Biochemist: A methionine sits at the heart of this site, with a flexible, oily side chain that a binder could close around. The target is a bacterial globin domain-containing protein, and the binder is a 63-residue miniprotein.

Target sequence: MLDQKTIDIIKSTVPVLKTHGVEITTTFYKNMFEKNPEIKPLFNMDRQESGEQPKALAMAILSSAQNIDNLPAIMPVVNRIAEIHCNAGVKEEHYPIIGSNLLFAIKQVLGDAATDEIMDAWEKTYGVLAGIFIDVEKKIYLSRQ

Starting binder: MEDAYDKLFEMDQEEQQEFLIELVRELRREKPSPEADEAWRAVTGSPAGVAAALSYYLEIRRR

Predicted structure:
């Protein structure tokens, strides 16, 4: 469970996510594929080339931040993304790779605005969300056996 | 066209919801599927459903 200070900080980044969210997710995919080319088969490269995947992820991040104090409200997008992950073969071990590249992209795009406090809040928030995704995905994989 | 997507991020959640409801309504008519029904339930259930609905919409319209 996130503390109120973290929630307030995450909500304060909503205007930045509206303005720079797609820039963040574009940077995220670019850097992740450069550093971890082995992960590329898990992603739909047609959507990357069309710009659709960064936009979809940016909207998911924005929605998560806007509703971070009411996580049940975002379960439809959590369940949808978890299904995509399971169809693609995403495993728990991929989440540290995803997390480190997302936090890097946030820091890179925000520049001087990416204070240690903001980055710590996003790291904590990613940990909570990743745990939820991992749990949902474990249930999906079990249901397919 | 990217202009519609750029405007979507500038909207508040309720405006986003109204926008996606219309897109998904048309999608359900033109390309009916269980996934289009899921998109409809997500976006009509709450403004927070916009992200799920967008994800479904982008996949289905490519079919």
């Amino acid at each position: 469970m996130l503390d109120q200070k973290t929630i307030d900080i995450i909500k304060s980044t909503v205007p930045v996510l509206k303005t720079h969210g797609v820039e963040i997710t574009t940077t995220f995919y670019k850097n992740m594929f450069e550093k971890n080319p082995e992960i590329k088969p898990l992603f739909n490269m047609d959507r990357q080339e069309s710009g659709e995947q960064p936009k979809a992820l940016a909207m998911a991040i924005l929605s998560s931040a806007q509703n971070i104090d009411n996580l049940p409200a975002i379960m439809p997008v959590v369940n949808r993304i978890a299904e995509i992950h399971c169809n693609a073969g995403v495993k728990e071990e991929h989440y540290p790779i995803i997390g480190s590249n997302l936090l890097f992209a946030i820091k890179q795009v925000l520049g001087d605005a990416a204070t240690d406090e903001i980055m710590d809040a996003w790291e904590k928030t990613y940990g909570v969300l990743a745990g939820i995704f991992i749990d949902v995905e474990k249930k999906i994989y079990l249901s397919r056996q | 066209m990217e202009d519609a997507y750029d405007k979507l991020f500038e909207m508040d959640q309720e405006e986003q919801q109204e926008f996606l409801i219309e897109l998904v309504r048309e999608l359900r008519r033109e390309k009916p599927s269980p996934e289009a029904d899921e998109a409809w339930r997500a976006v009509t259930g709450s403004p927070a459903g916009v992200a799920a609905a967008l994800s479904y919409y982008l996949e289905i319209r490519r079919r």

How do they meet?

Structural biologist: All the structures are computed, and each change in binding is a prediction of how well a mutant fits the target, not a measurement. That methionine is target Met59, surrounded by binder Leu8 and Phe9 from helix 1, Gln16 from helix 2, and Val50, Ala51 and Leu54 from helix 4. Nearby, the target presents charged side chains, including Arg47, Glu52, Lys55 and Arg80. Each mutant is compared with the parent, meaning the best design so far.

Biochemist: What does Y56R do, in the binder's helix 4?

Structural biologist: It is strongly disfavored by the calculation. Binder Tyr56 rests against target Arg80, whereas the mutant has no reliable binding pose. Putting one arginine beside another plausibly replaces useful packing with repulsion.

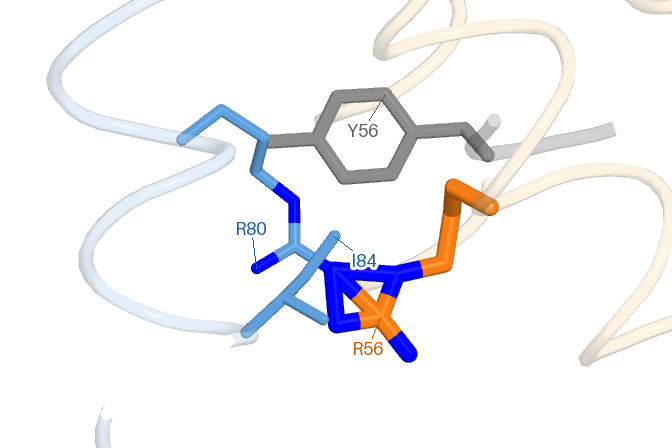
Y56R beside target Arg80 and Ile84, with the old side chain in gray, the new one in orange and target residues in blue. Dashes in these pictures mark polar contacts in a single prediction; only those that persist from model to model count as bonds in the text.

Biochemist: What about E10I, M11W, A52M and E59D together?

Structural biologist: Predicted affinity is far lower, and the binder's placement becomes uncertain. In the parent, Glu10 grazes target Lys18, and loop residue Met11 makes a backbone hydrogen bond with it. Binder Ala52 lies against target Pro76 and Val77, while binder Glu59 pairs with target Arg80. Methionine may be too bulky for alanine's place, but no single mutation can be blamed.

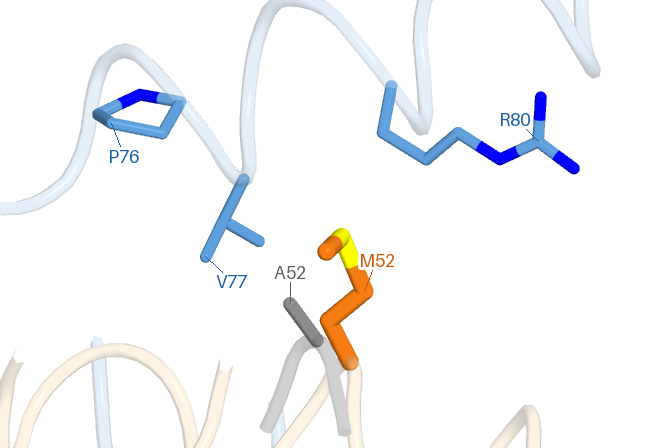
A52M with target Pro76, Val77 and Arg80.

Biochemist: And E10K, V24I, A51L and R61V?

Structural biologist: That mutant comes out behind in the prediction. Binder Leu51 keeps alanine's contacts with target Met59 and Val77 and adds Ala60, but Val61 loses the salt bridge to target Glu52. Binder Lys10 and Ile24 make no lasting contact. Elsewhere, binder Gln16 and Val50 leave target Met59, and the backbone hydrogen bond to target Ser63 disappears, suggesting that the binder sits differently.

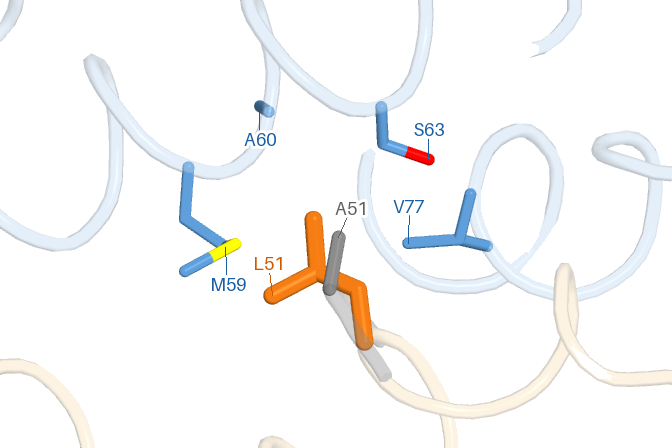
A51L among target Met59, Ala60, Ser63 and Val77.

Biochemist: How does R62K fare, in the binder's tail?

Structural biologist: It is a large predicted loss, with no dependable docking arrangement. Binder Arg62 lies near the like charge of target Arg47. Lysine keeps that charge, so the contacts don't explain the drop.

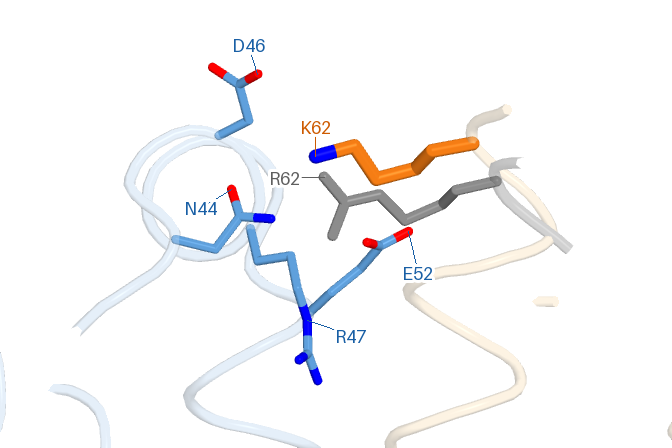
R62K near target Asp46, Arg47 and Glu52.

Biochemist: What happens with S55E, in helix 4?

Structural biologist: It is expected to reduce affinity sharply. Binder Ser55 both packs against target Arg80 and hydrogen-bonds with it; glutamate trades this for a salt bridge to target Arg47. Although binder Phe9 gains target Leu62, binder Gln16, Val50 and Leu54 all lose target Met59. The new ion pair apparently cannot make up for those losses.

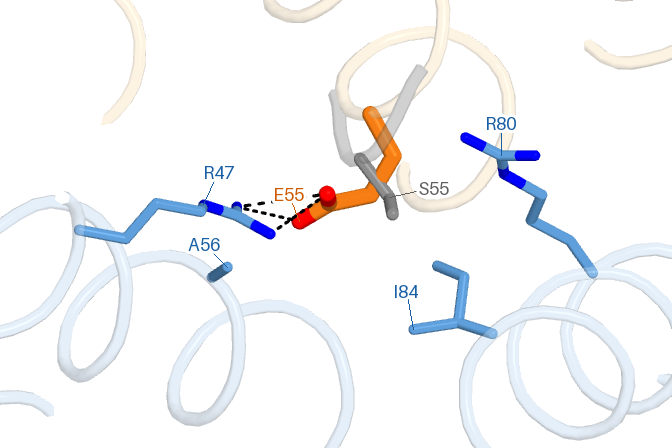
S55E with target Arg47, Ala56, Arg80 and Ile84.

Biochemist: Suppose the mutations are Y5R, A52E, L54I and Y56I.

Structural biologist: The calculation puts that far behind and cannot place the binder with confidence. The original residues all provide packing: Tyr5 on target Lys55, Ala52 on target Pro76 and Val77, Leu54 on target Met59, and Tyr56 on target Arg80. Arginine beside lysine and glutamate against a nonpolar patch are both plausible liabilities.

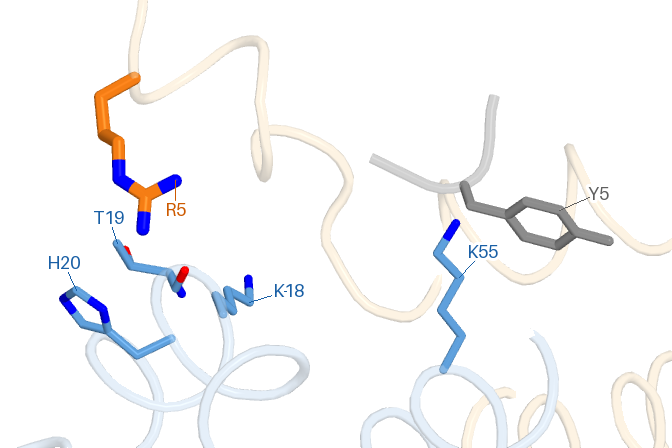
Y5R, laid onto the parent's pose, near target Lys18, Thr19, His20 and Lys55.

Biochemist: And F9K, in helix 1?

Structural biologist: Predicted affinity falls steeply. Binder Phe9 nestles against target Val22, Ala58 and Met59, while the mutant finds no convincing pose. Burying a charge on that hydrophobic surface is probably costly.

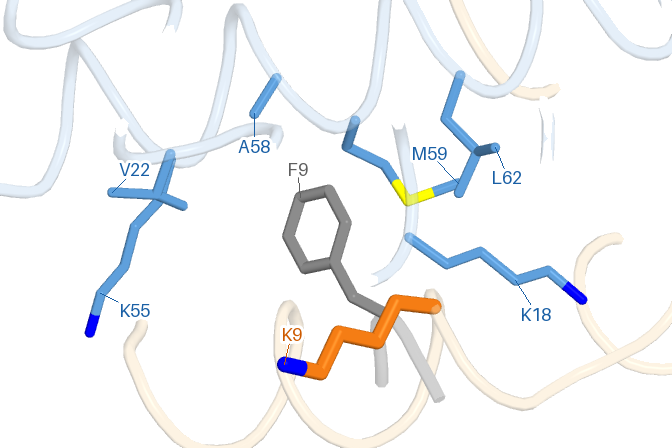
F9K facing target Val22, Ala58, Met59 and Leu62.

Biochemist: What does the prediction make of A48V, in helix 4?

Structural biologist: It is heavily disfavored. Binder Ala48 touches target Ala73 and makes a backbone hydrogen bond with target Ser63. With valine the pose is uncertain, perhaps because such a close approach leaves no room for a branched side chain.

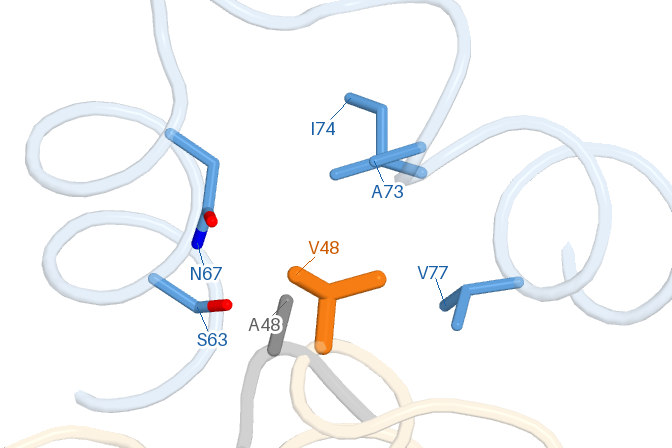
A48V beside target Ser63, Asn67, Ala73 and Ile74.

Biochemist: How about F9M, S55D, L58Y and E59D?

Structural biologist: This is a predicted gain, and all four carry forward in a new parent. Binder Met9 lies against target Lys18 and Leu62, while binder Tyr5 takes over target Val22 and Ala58. In helix 4, Asp55 forms salt bridges with target Arg47 and Arg80, and Tyr58 reaches target Lys55 as well as Glu52. Binder Asp3 also pairs with that lysine.

There are costs: binder Asp59 gives up target Arg80 and only brushes Arg47, binder Leu8 and Gln16 leave target Met59, and binder Ala48 leaves target Ala73. The credit belongs to the combination.

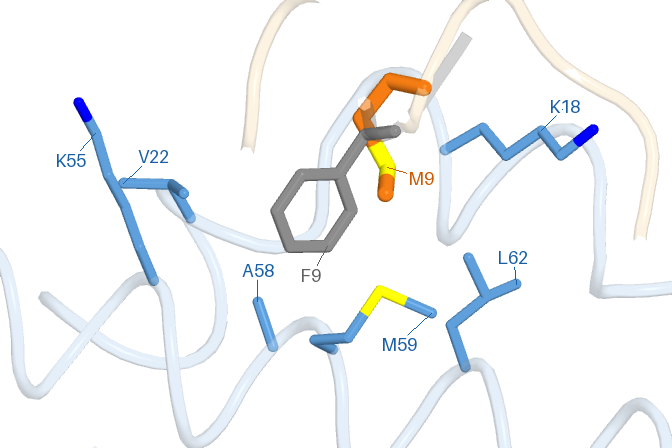
F9M among target Lys18, Val22, Ala58, Met59 and Leu62.

Biochemist: On that parent, what do D6E, M9E, A52L and Y58W do?

Structural biologist: They are expected to reduce affinity greatly, and no trustworthy pose emerges. Binder Asp6 has no stable partner, but Met9 meets target Lys18 and Leu62, Ala52 now meets target Arg80, and Tyr58 meets target Glu52 and Lys55. A charge at position 9 or extra bulk in helix 4 could each disturb the fit.

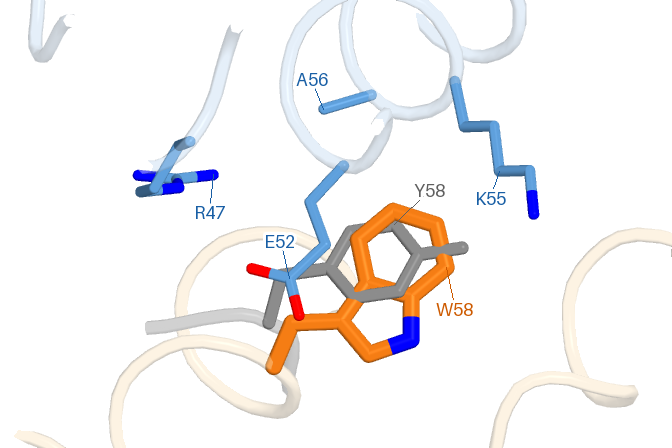
Y58W with target Arg47, Glu52, Lys55 and Ala56.

Biochemist: And M9F, A52V, Y58L and R61V?

Structural biologist: That mutant finishes far behind in the prediction. Binder Phe9 returns to target Val22, Ala58 and Met59, while binder Tyr5 loses that alanine, so the rings may compete. Binder Val52 shifts from target Arg80 to Ile81, Leu58 misses target Lys55, and Val61 loses a faint touch on target Glu52. Despite some new contacts, the binder's Asp3 salt bridge and Ala48 hydrogen bond also go.

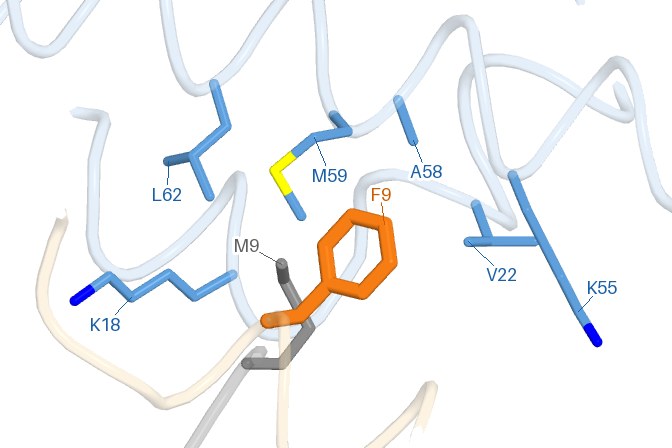
M9F facing target Lys18, Val22, Ala58, Met59 and Leu62.

Biochemist: What about R62D, in the tail?

Structural biologist: It is favored by the calculation and becomes the parent. Binder Arg62 lies against target Asp46 and Arg47 and pairs with Glu52. Aspartate gives that up and sits near the glutamate's like charge, so its own contacts don't explain the gain. Elsewhere, binder Leu8 regains target Met59 and binder Tyr56 regains target Arg80, though binder Ala48 loses target Asn67. Releasing the tail may let the helices settle better.

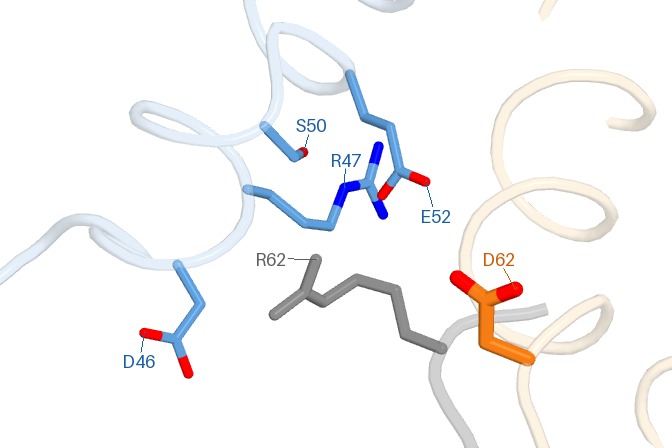
R62D near target Asp46, Arg47, Ser50 and Glu52.

Biochemist: How does Y58F compare?

Structural biologist: Its predicted affinity is much lower. The helix 4 ring still meets target Glu52 and Lys55 and adds Ala56, but binder Leu8 loses target Met59. Only a hydroxyl is removed, so that group may help position the ring among charged neighbors, although no specific hydrogen bond is evident.

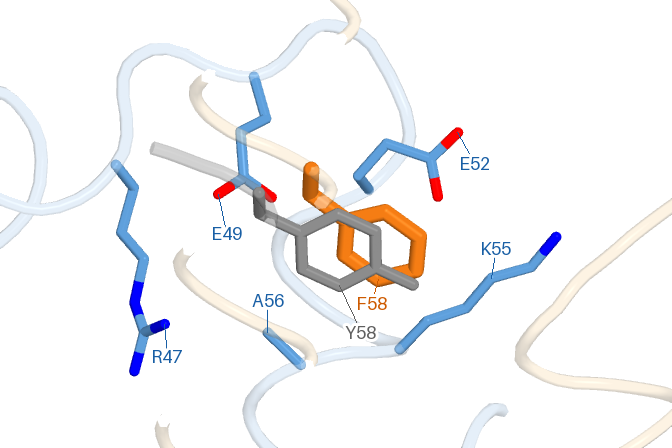
Y58F beside target Glu52, Lys55 and Ala56.

Biochemist: And L8V, in helix 1?

Structural biologist: A large predicted loss. Binder Leu8 sits against target Met59, which the shorter valine hardly reaches. Binder Met9 picks up contact with that methionine, apparently without making up for leucine's reach.

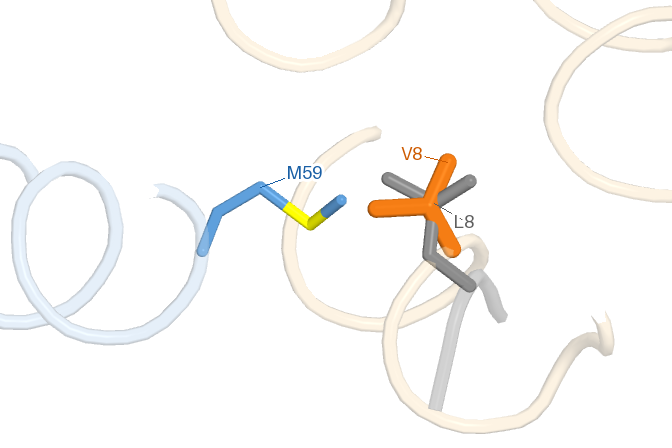
L8V next to target Met59.

Biochemist: What does D3E do, near the binder's N-terminus?

Structural biologist: The calculation strongly disfavors it. Binder Asp3 forms a salt bridge with target Lys55, whereas glutamate merely leans on the lysine. The charge is unchanged, so the extra methylene probably misplaces the carboxylate.

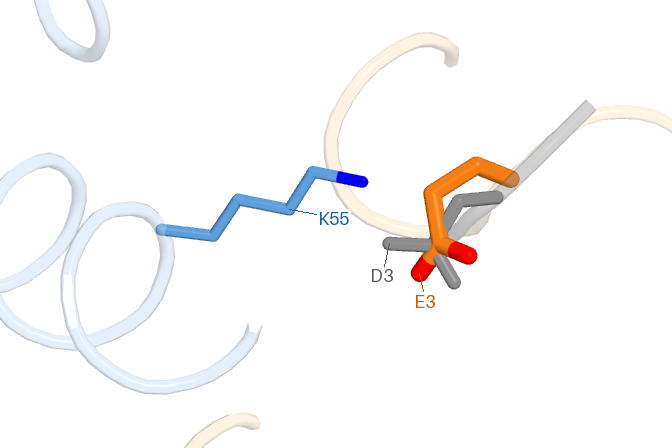
D3E next to target Lys55.

Biochemist: What about Y58L on its own?

Structural biologist: It comes out far behind in the prediction. Leucine keeps target Glu52 but exchanges Lys55 for Ala56. Binder Asp55 gains packing on target Arg80, yet binder Leu8 again loses target Met59. As with phenylalanine, a wholly nonpolar side chain seems to settle differently, at the expense of helix 1.

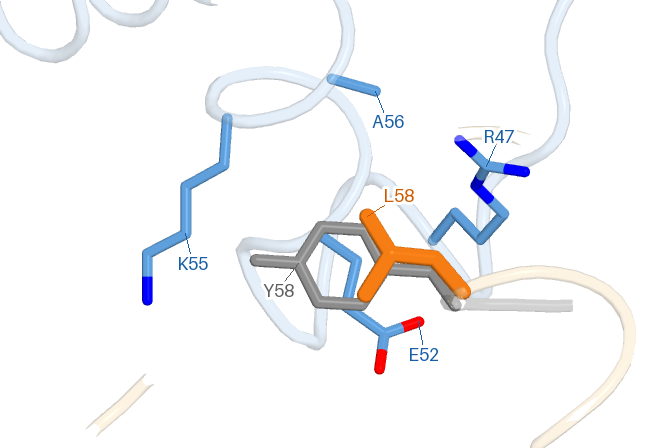
Y58L with target Arg47, Glu52, Lys55 and Ala56.

Biochemist: And Y5Q, L54D, D55E and Y56D together?

Structural biologist: Predicted affinity is far lower, with the pose unresolved. Binder Tyr5 covers target Val22, Lys55, Ala58 and Met59, and binder Leu54 also meets that methionine. Binder Asp55 pairs with target Arg47, and Tyr56 rests on target Arg80. Removing both rings and putting a charge against the methionine probably dismantles the packing, though the effects can't be separated.

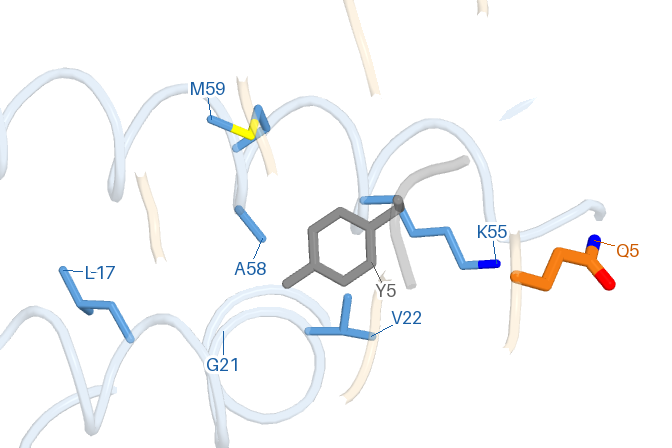
Y5Q, laid onto the parent's pose, among target Val22, Lys55, Ala58 and Met59.

Biochemist: How does D59Y fare, in helix 4?

Structural biologist: It is expected to reduce affinity substantially. In this parent, Asp59 forms a salt bridge with target Arg47, whereas tyrosine only skims target Glu52. Binder Asp55 gains target Ala56, but binder Tyr56 leaves target Arg80. An acid seems better suited here.

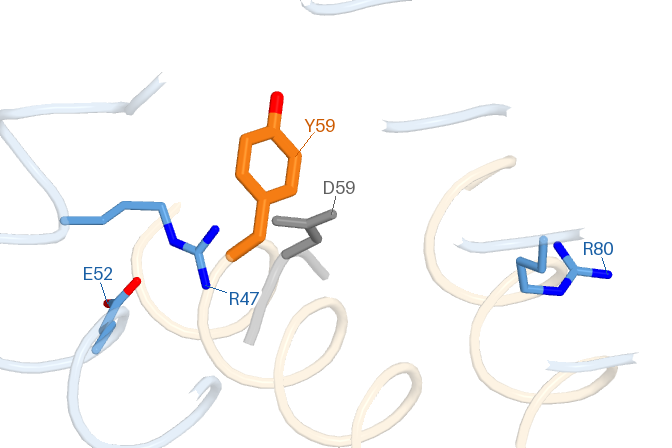
D59Y near target Arg47, Glu52 and Arg80.

Biochemist: Which design is best overall?

Structural biologist: The one carrying F9M, S55D, L58Y, E59D and R62D. Its predicted affinity is far higher than the starting binder's, and its interface is modelled with confidence.

Final binder: MEDAYDKLMEMDQEEQQEFLIELVRELRREKPSPEADEAWRAVTGSPAGVAAALDYYYDIRDR

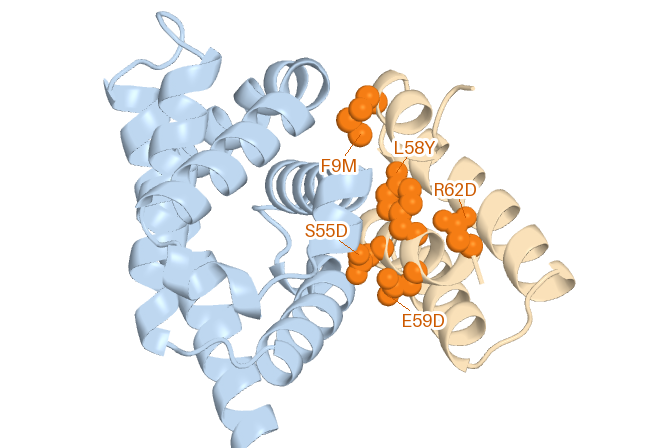
The whole final complex, with the target in pale blue, the binder in pale orange and side chains that differ from the start as orange spheres.

Biochemist: So what does this target want from a binder?

Structural biologist: The predictions favor a hydrophobic collar around target Met59, made of binder Tyr5, Leu8, Val50, Ala51 and Leu54, with Met9 alongside on target Lys18 and Leu62. They favor a small residue at binder position 48, by target Ser63, and probably at 51 and 52, though those only change in combinations. Binder Met11 and Gln13 add hydrogen bonds to target Lys18 and Asn67.

Around that center, they favor short acids: binder Asp3 facing target Lys55, Asp55 and Asp59 facing target Arg47, and Asp62 in the tail. Binder Arg61 pairs with target Glu52. Tyrosines suit the long charged side chains, with binder Tyr56 on target Arg80 and Tyr58 on target Glu52 and Lys55.

They disfavor charge in the hydrophobic center, arginine against target Arg80, and extra bulk at binder position 48. Conservative mutations need care too, since D3E, L8V and Y58F each bring a large predicted loss.